Researcher: The target is a SnoaL-like domain-containing protein from Actinomycetes, possibly a single domain of it, and the binder is a nanobody.

Target sequence: MTDALVIEQYYAILDSGRIDDAVALLDEQIQFAIVLPGTVRRGHSRADMLSYLRGRPPVDRRHVLLRTSRAGDVQFAYGSVVENETKTTGYFLAAMHLDADGGIDAYEVSFDTEFSILSKELAHDTRD

Starting nanobody: QVQLVESGGGLVQPGGSLRLSCAASGRLDDDESENWVRQPPGKGLEWVSGIDSADDRKTYADSVEGRFTIIRDNDKKMVYLQMTSLKTEDTAVYYCARTLGFFWDVDYEGQGTQVTVSS

The predicted pose of the binder on its target:
């Protein structure tokens, strides 16, 4: 647990509904891109990210991190998004660059609603 | 491609009422939720209300609950926001937006509709 990646911490705080605490991990001048089907949302500040997150409908959303990795000052996650406890709504690939102080100063995430690079058994973690 | 066009904004006194309309050029289908999002002067975006396409479940931000009602009319391909008991802090440009699964998009090329609440 002492070795938790910053990208893991970010999603855990974000998924708990503490948006202000999650964005506090970001550098004030963070550069980001959120790649969605058909569009890309870009921002250049912590305030831009906060505006994006507060503009979204509040839903019970959890990022299930299926694979994580670190290469120097860059951290990666691949996972699924689960809404309302049971519905997998898509898959994401994210990367974060960390500055010398450990703050996130660049972030990119992309989403795909149907495709996973992992098998169904790993990508679908619903037990009803 | 579906386009969303907002209308119905205007100048209204505090305590007044206004109904915003959102016309969809394509089909409103079961996989999408319709939402209202606003941007007050000099501030970032703020989600206001949504309606789930599958079960018509309505949700509201705390600041508008009890005063605003979201309405969907599938036959007319319209979504409305009925606003009552308006306050000066409701002054904003209002946009409608769709969510696709776990994400949402606001049409940056749309102009939105201005609501101004003042004496």
């Amino acid at each position: 647990m002492t070795d938790a990646l910053v990208i893991e911490q970010y999603y855990a705080i974000l998924d708990s509904g503490r948006i202000d605490d999650a964005v506090a991990l970001l550098d004030e001048q963070i550069q980001f891109a959120i790649v969605l089907p058909g569009t890309v949302r870009r921002g250049h500040s912590r305030a831009d990210m906060l505006s994006y997150l507060r503009g979204r409908p509040p839903v019970d959303r959890r990022h299930v991190l299926l694979r994580t990795s670190r290469a120097g000052d860059v951290q990666f996650a691949y996972g699924s998004v689960v809404e309302n406890e049971t519905k997998t709504t898509g898959y994401f690939l994210a990367a974060m660059h960390l500055d010398a102080d450990g703050g996130i100063d660049a972030y990119e995430v992309s989403f795909d609603t149907e495709f996973s690079i992992l098998s169904k058994e790993l990508a679908h973690d619903t037990r009803d | 491609q579906v386009q969303l066009v907002e209308s119905g904004g205007g100048l209204v006194q505090p305590g007044g009422s206004l109904r915003l309309s959102c016309a969809a050029s394509g089909r409103l289908d079961d996989d999408e939720s319709e939402n209202w999002v606003r941007q007050p002067p000099g501030k970032g975006l703020e989600w206001v209300s949504g309606i789930d396409s599958a079960d018509d479940r309505k949700t509201y931000a705390d600041s508008v609950e009890g005063r605003f009602t979201i309405i969907r009319d599938n036959d007319k391909k319209m979504v409305y926001l009925q606003m009552t008991s308006l306050k000066t802090e409701d002054t904003a440009v209002y946009y409608c937006a769709r969510t696709l699964g776990f994400f949402w998009d606001v049409d940056y090329e749309g102009q939105g509709t201005q609501v101004t609440v003042s004496s």

Where do they meet?

Modeller: At a site spanning the target's strands, a helix and the loop that follows it. All structures and outcomes here are computed predictions, untested by experiment. Numbering runs sequentially along each chain, without an antibody scheme.

In the nanobody's framework, Leu45 and Trp47 make backbone hydrogen bonds to target Ser51 and Arg54 respectively, and Trp47 lies along target Gly55 to Pro58. In its CDR3 loop, Phe102, Phe103 and Trp104 rest against the target, while Asp105 forms a salt bridge with target Arg41.

Researcher: What happens with G101H and Y108A together?

Modeller: The mutant underperforms the starting design in silico. Binder Gly101 originally grazes target Glu83 and Thr89, and Tyr108 leans on target Arg41. The mutant has no reliable pose, and the effects of the two mutations cannot be separated. The start remains the working design.

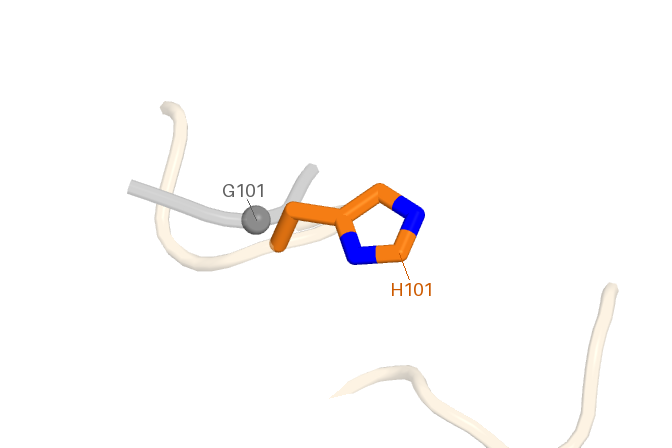
G101H, with no target residue near enough to draw; close-ups show the old side chain in gray, the new in orange and target residues in blue. Throughout, dashed lines are the polar contacts of just the one model drawn; the discussion ignores those that don't recur across predictions.

Researcher: And N35L?

Modeller: It is a far poorer predicted binder. The nanobody's Asn35 only brushes target Pro57, and the leucine version cannot be placed with confidence. So faint a contact does not explain so large a drop.

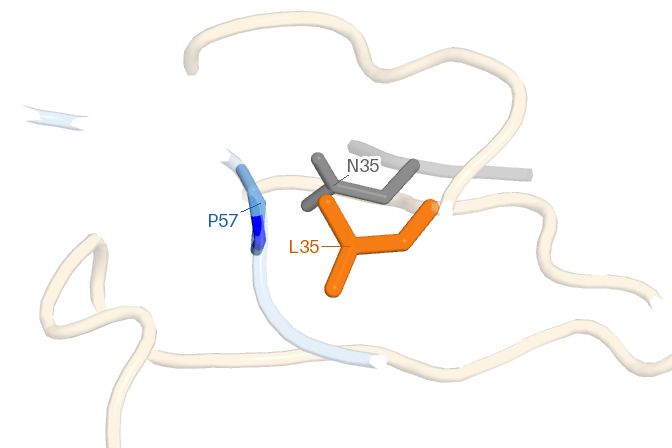
N35L beside target Pro57.

Researcher: How does F102Q fare?

Modeller: It performs about the same in silico and is not kept. Binder Phe102 sits against target Val81, Thr89, Phe111 and Thr113. Glutamine instead meets target Glu83 and Thr89 and makes a backbone hydrogen bond to Arg61, which suggests the aromatic ring is dispensable.

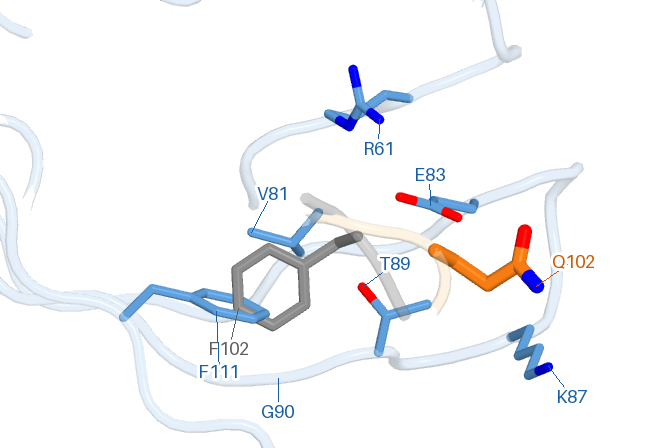
F102Q with target Arg61, Val81, Glu83, Thr89 and Phe111.

Researcher: What about T99D?

Modeller: That underperforms badly in silico. Binder Thr99 has only a glancing contact with target Pro57, and aspartate yields no trustworthy pose. A charge may be costly beside a nonpolar proline, though the contacts cannot establish that.

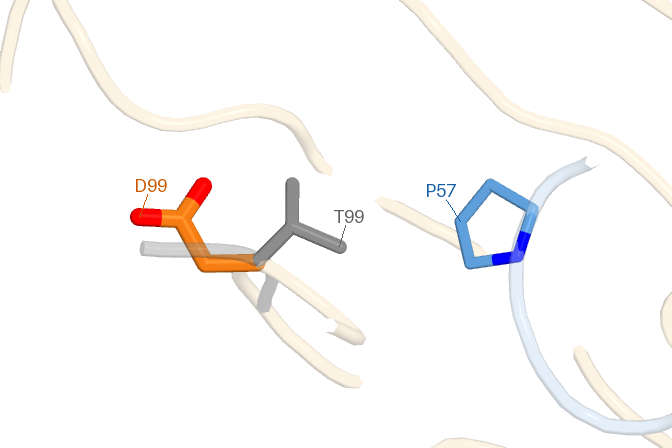
T99D laid onto the earlier design's pose, with target Pro57.

Researcher: What does W104K do?

Modeller: It makes a poorer predicted binder. The nanobody's Trp104 covers target Gly55 and Arg56, whereas the lysine mutant's placement is uncertain. One possibility is that a positive charge sits poorly near the target's arginines.

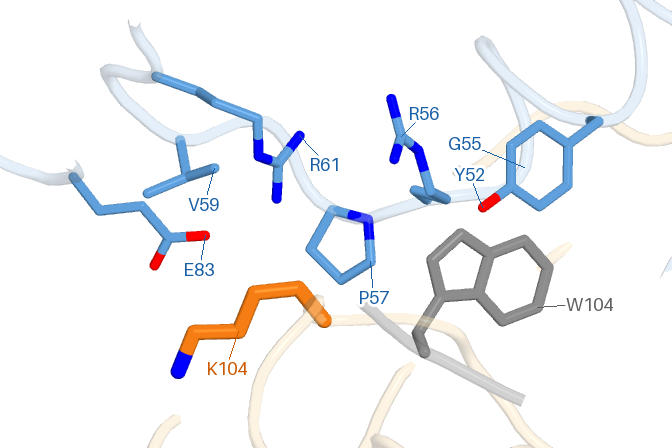
W104K with target Tyr52, Gly55, Arg56, Pro57 and Arg61.

Researcher: And G101D?

Modeller: It underperforms by a wide margin in silico. Glycine's light contact with target Glu83 and Thr89 gives way to no dependable pose. Aspartate might repel Glu83, but the histidine-containing mutant also fell behind, so the binder's loop may simply need glycine's small size or flexibility.

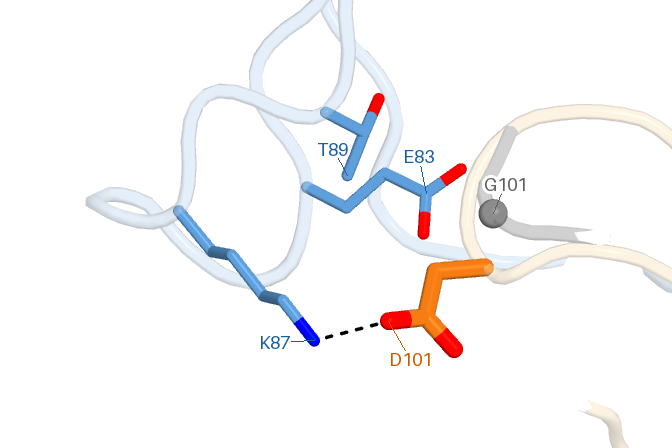
G101D with target Glu83, Lys87 and Thr89.

Researcher: What comes of pairing W104N with V106L?

Modeller: The pair outperforms the start in silico and becomes the working design. Where binder Trp104 lay on target Gly55 and Arg56, asparagine hydrogen-bonds to the backbone of target Pro57 and nestles against Pro57 and Val59. Binder Val106 scarcely reached target Arg41, while leucine makes a backbone hydrogen bond to it and also touches Pro57.

The pose shifts, bringing binder Phe102 onto target Pro37 and giving binder Phe103 a backbone hydrogen bond to target Arg56. CDR3 seems to seat better, but neither mutation can take the credit alone.

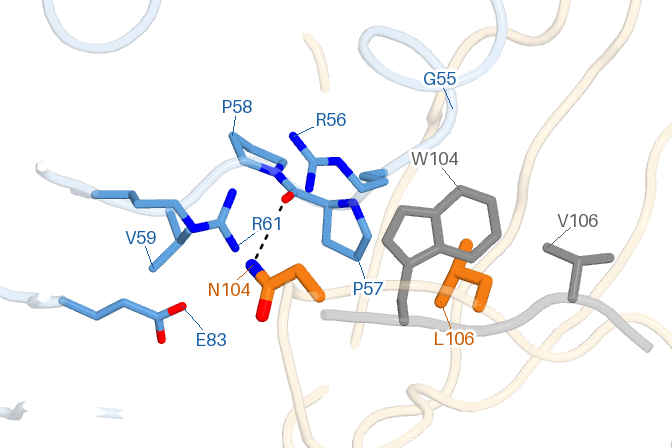
W104N and V106L with target Gly55 to Val59, Arg61 and Glu83.

Researcher: From there, what does F102A do?

Modeller: It gives a better predicted binder and is carried forward. In this pose, binder Phe102 contacts target Leu36, Pro37, Phe111 and Thr113. Alanine retains only Phe111, but binder Asp105 gains a hydrogen bond to target Tyr52. A smaller side chain may let its neighbours settle, outweighing the lost contact.

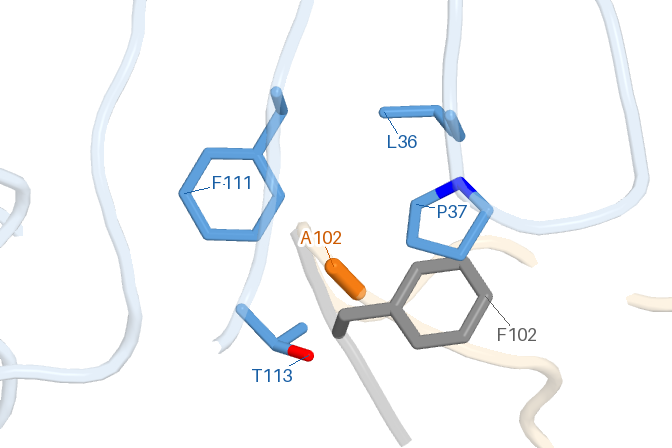
F102A with target Leu36, Pro37, Phe111 and Thr113.

Researcher: How about F103Y?

Modeller: It outperforms the working design in silico and is kept too. Binder Phe103 lies among target Leu36, Arg61, Val81 and Phe111, with backbone hydrogen bonds to Arg56 and Arg61. Tyrosine preserves these, reaches target Ile34 and His63, and hydrogen-bonds to His63. Its hydroxyl plausibly finds a polar partner within a largely hydrophobic pocket. Nearby, binder Ala102 picks up target Pro37, and binder Asn104 loses target Val59.

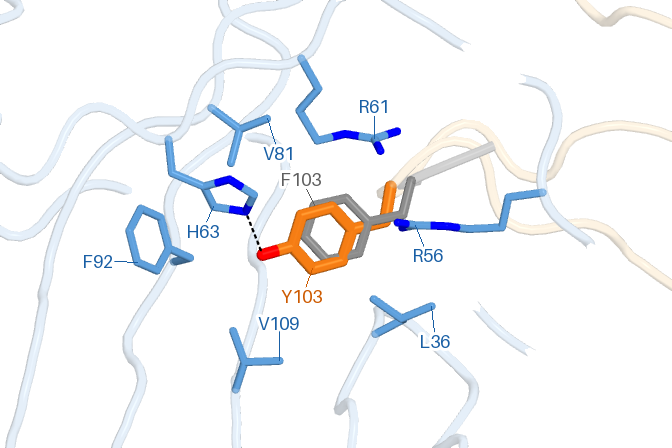
F103Y with target Leu36, Arg56, Arg61, His63 and Val81.

Researcher: What is the effect of L106S?

Modeller: The mutant is a much poorer predicted binder. The nanobody's Leu106 bonds through the backbone to target Arg41 and rests on Pro57, but serine holds no stable contact. The pose moves, and despite new contacts from binder Thr99 and Leu100, Ala102 leaves target Pro37 and Phe111, and Tyr103 loses its bond to target Arg56. Leucine's nonpolar bulk probably helps hold the loop in place.

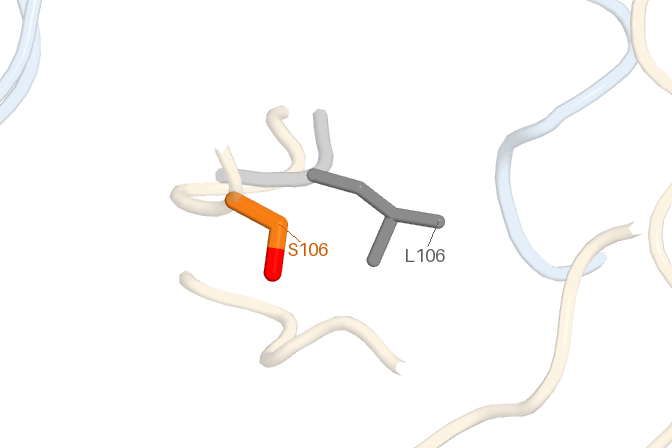
L106S, with the old binder laid onto the new pose and no target residue near enough to draw.

Researcher: And N35F?

Modeller: It underperforms heavily in silico. Phenylalanine presses on target Pro57, which binder Asn35 only skimmed, but the pose shifts. Binder Leu45 and Trp47 lose their hydrogen bonds to target Ser51 and Arg54. Together with N35L, this suggests that larger hydrophobic groups here disturb how the framework sits.

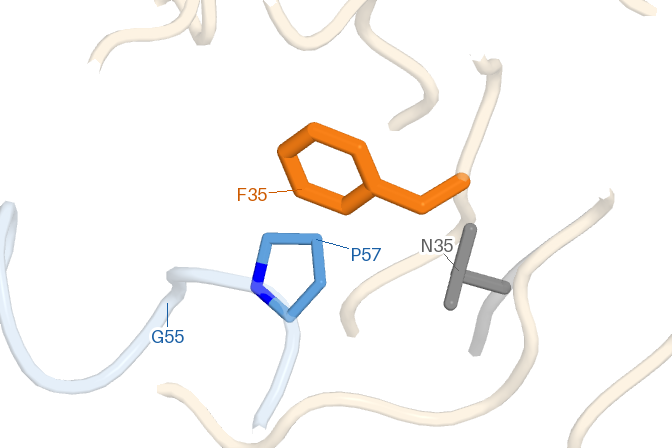
N35F with target Gly55 and Pro57.

Researcher: What about N104S with L106R?

Modeller: Predicted binding is far poorer. At binder position 104, serine trades asparagine's hold on target Pro57 for a backbone hydrogen bond to Tyr52. Arginine at 106 keeps the backbone bond to target Arg41 but lacks leucine's contact with Pro57. In the altered pose, binder Ala102 loses target Pro37 and Phe111, and Tyr103 its bond to target Arg56. Releasing Pro57 may be the cause, though each mutation's share is unknown.

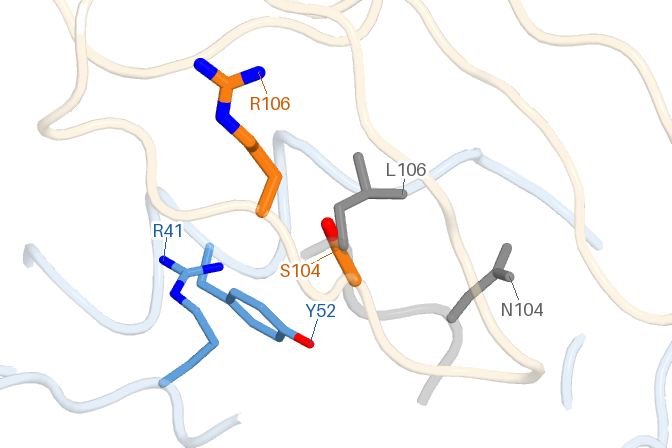
N104S and L106R with target Arg41 and Tyr52, the old binder laid onto the new pose.

Researcher: How do A102D and D105Q fare together?

Modeller: They greatly underperform the working design in silico. Aspartate at binder position 102 exchanges target Pro37 and Phe111 for Thr89 and a salt bridge with Lys87. Binder Asp105 had rested on target Leu36 and paired with Arg41, whereas glutamine merely grazes those residues and Thr39. Binder Tyr103 also changes partners, gaining target Pro37 and Thr113 but losing its packing against Ile34 and Arg61 and its bond to Arg56. The new salt bridge apparently cannot offset these losses, and either mutation could be responsible.

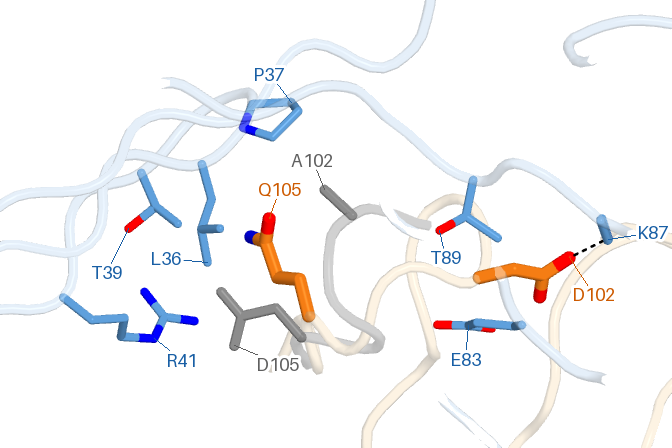
A102D and D105Q with target Leu36, Pro37, Arg41, Lys87 and Thr89, the old binder laid onto the new pose.

Researcher: What does N104Y give?

Modeller: A much poorer predicted binder. Tyrosine hydrogen-bonds to target Tyr52 and lies against Tyr52, Gly55 and Arg56, but gives up asparagine's bond to the Pro57 backbone. Binder Ala102 again loses its partners, and Tyr103 its bond to target Arg56. The ring seems to win its contacts at its neighbours' expense.

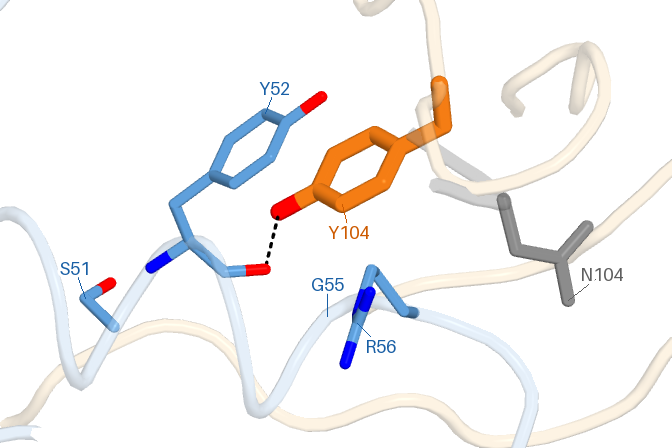
N104Y with target Ser51, Tyr52, Gly55 and Arg56, the old binder laid onto the new pose.

Researcher: And D105F?

Modeller: In silico, it underperforms sharply. Phenylalanine touches target Leu36, as binder Asp105 did, but cannot form the salt bridge with Arg41. Binder Ala102 moves from target Pro37 and Phe111 to Thr89, and Tyr103 loses target Ile34. This single mutation suggests that the negative charge matters, consistent with the mutant containing D105Q.

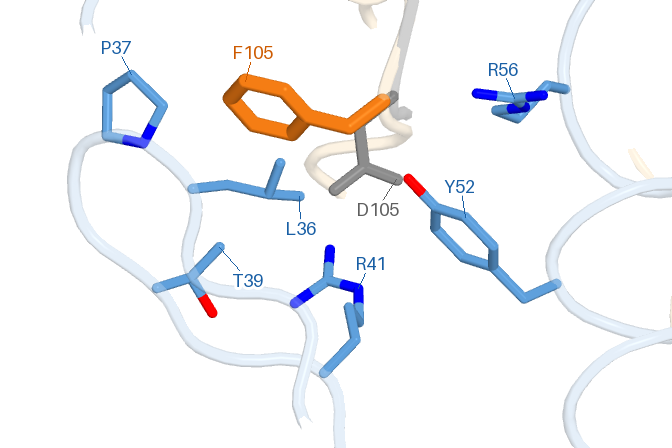
D105F with target Leu36, Pro37, Thr39, Arg41, Tyr52 and Arg56.

Researcher: How does N104F compare?

Modeller: It is a far poorer predicted binder. Phenylalanine's side chain cannot replace asparagine's hydrogen bond to target Pro57, and it hardly reaches Arg56. Binder Ala102 loses target Pro37, while Tyr103 loses its bond to target Arg56 and its packing against Arg61. Asparagine's compact amide seems to suit this position better than a ring.

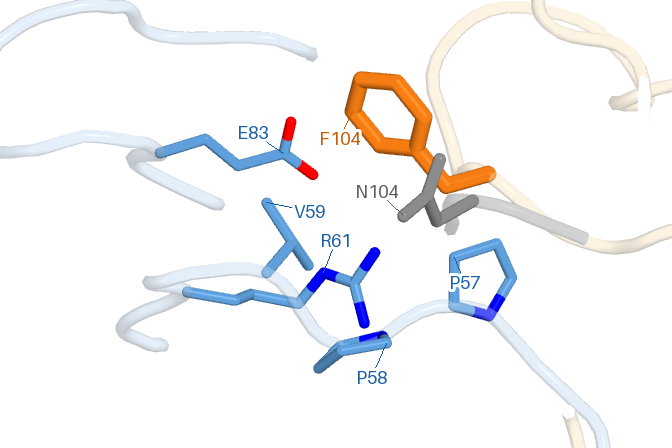
N104F with target Pro57, Pro58, Val59, Arg61 and Glu83.

Researcher: Which design is best overall?

Modeller: The one carrying F102A, F103Y, W104N and V106L. It far outperforms the start in silico, and its interface is predicted with confidence.

Final sequence: QVQLVESGGGLVQPGGSLRLSCAASGRLDDDESENWVRQPPGKGLEWVSGIDSADDRKTYADSVEGRFTIIRDNDKKMVYLQMTSLKTEDTAVYYCARTLGAYNDLDYEGQGTQVTVSS

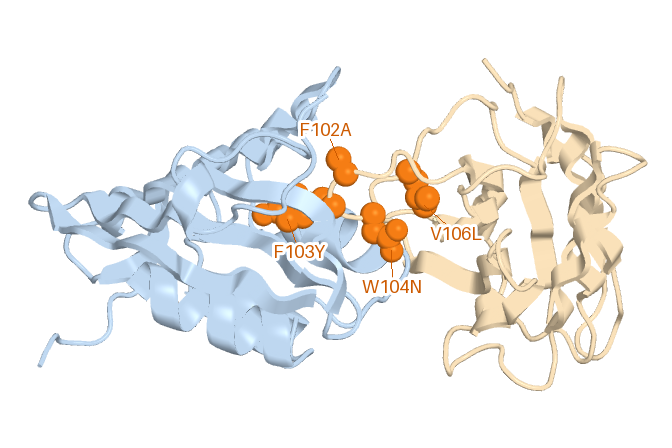
The whole final complex, with the target pale blue, the binder pale orange and side chains that differ from the start as orange spheres.

Researcher: So what does this target want from a binder?

Modeller: The predictions favor an interface carried by binder positions 102 to 106, supported by framework Leu45 and Trp47 against the target's helix and adjoining loop. They prefer a small side chain at 102, beside target Pro37 and Phe111, and tyrosine at 103, filling the hydrophobic pocket and bonding to target His63. Asparagine suits 104, where it reaches the backbone of target Pro57. Position 105 does best with aspartate facing target Arg41, and 106 with a nonpolar leucine on Pro57.

They disfavor bulky hydrophobic residues at binder position 35, aspartate at 99 or 101, lysine or aromatic rings at 104, loss of the charge at 105, and serine at 106. Above all, they count against new contacts that come at the cost of the backbone hydrogen bonds made by binder Leu45, Trp47 and Tyr103.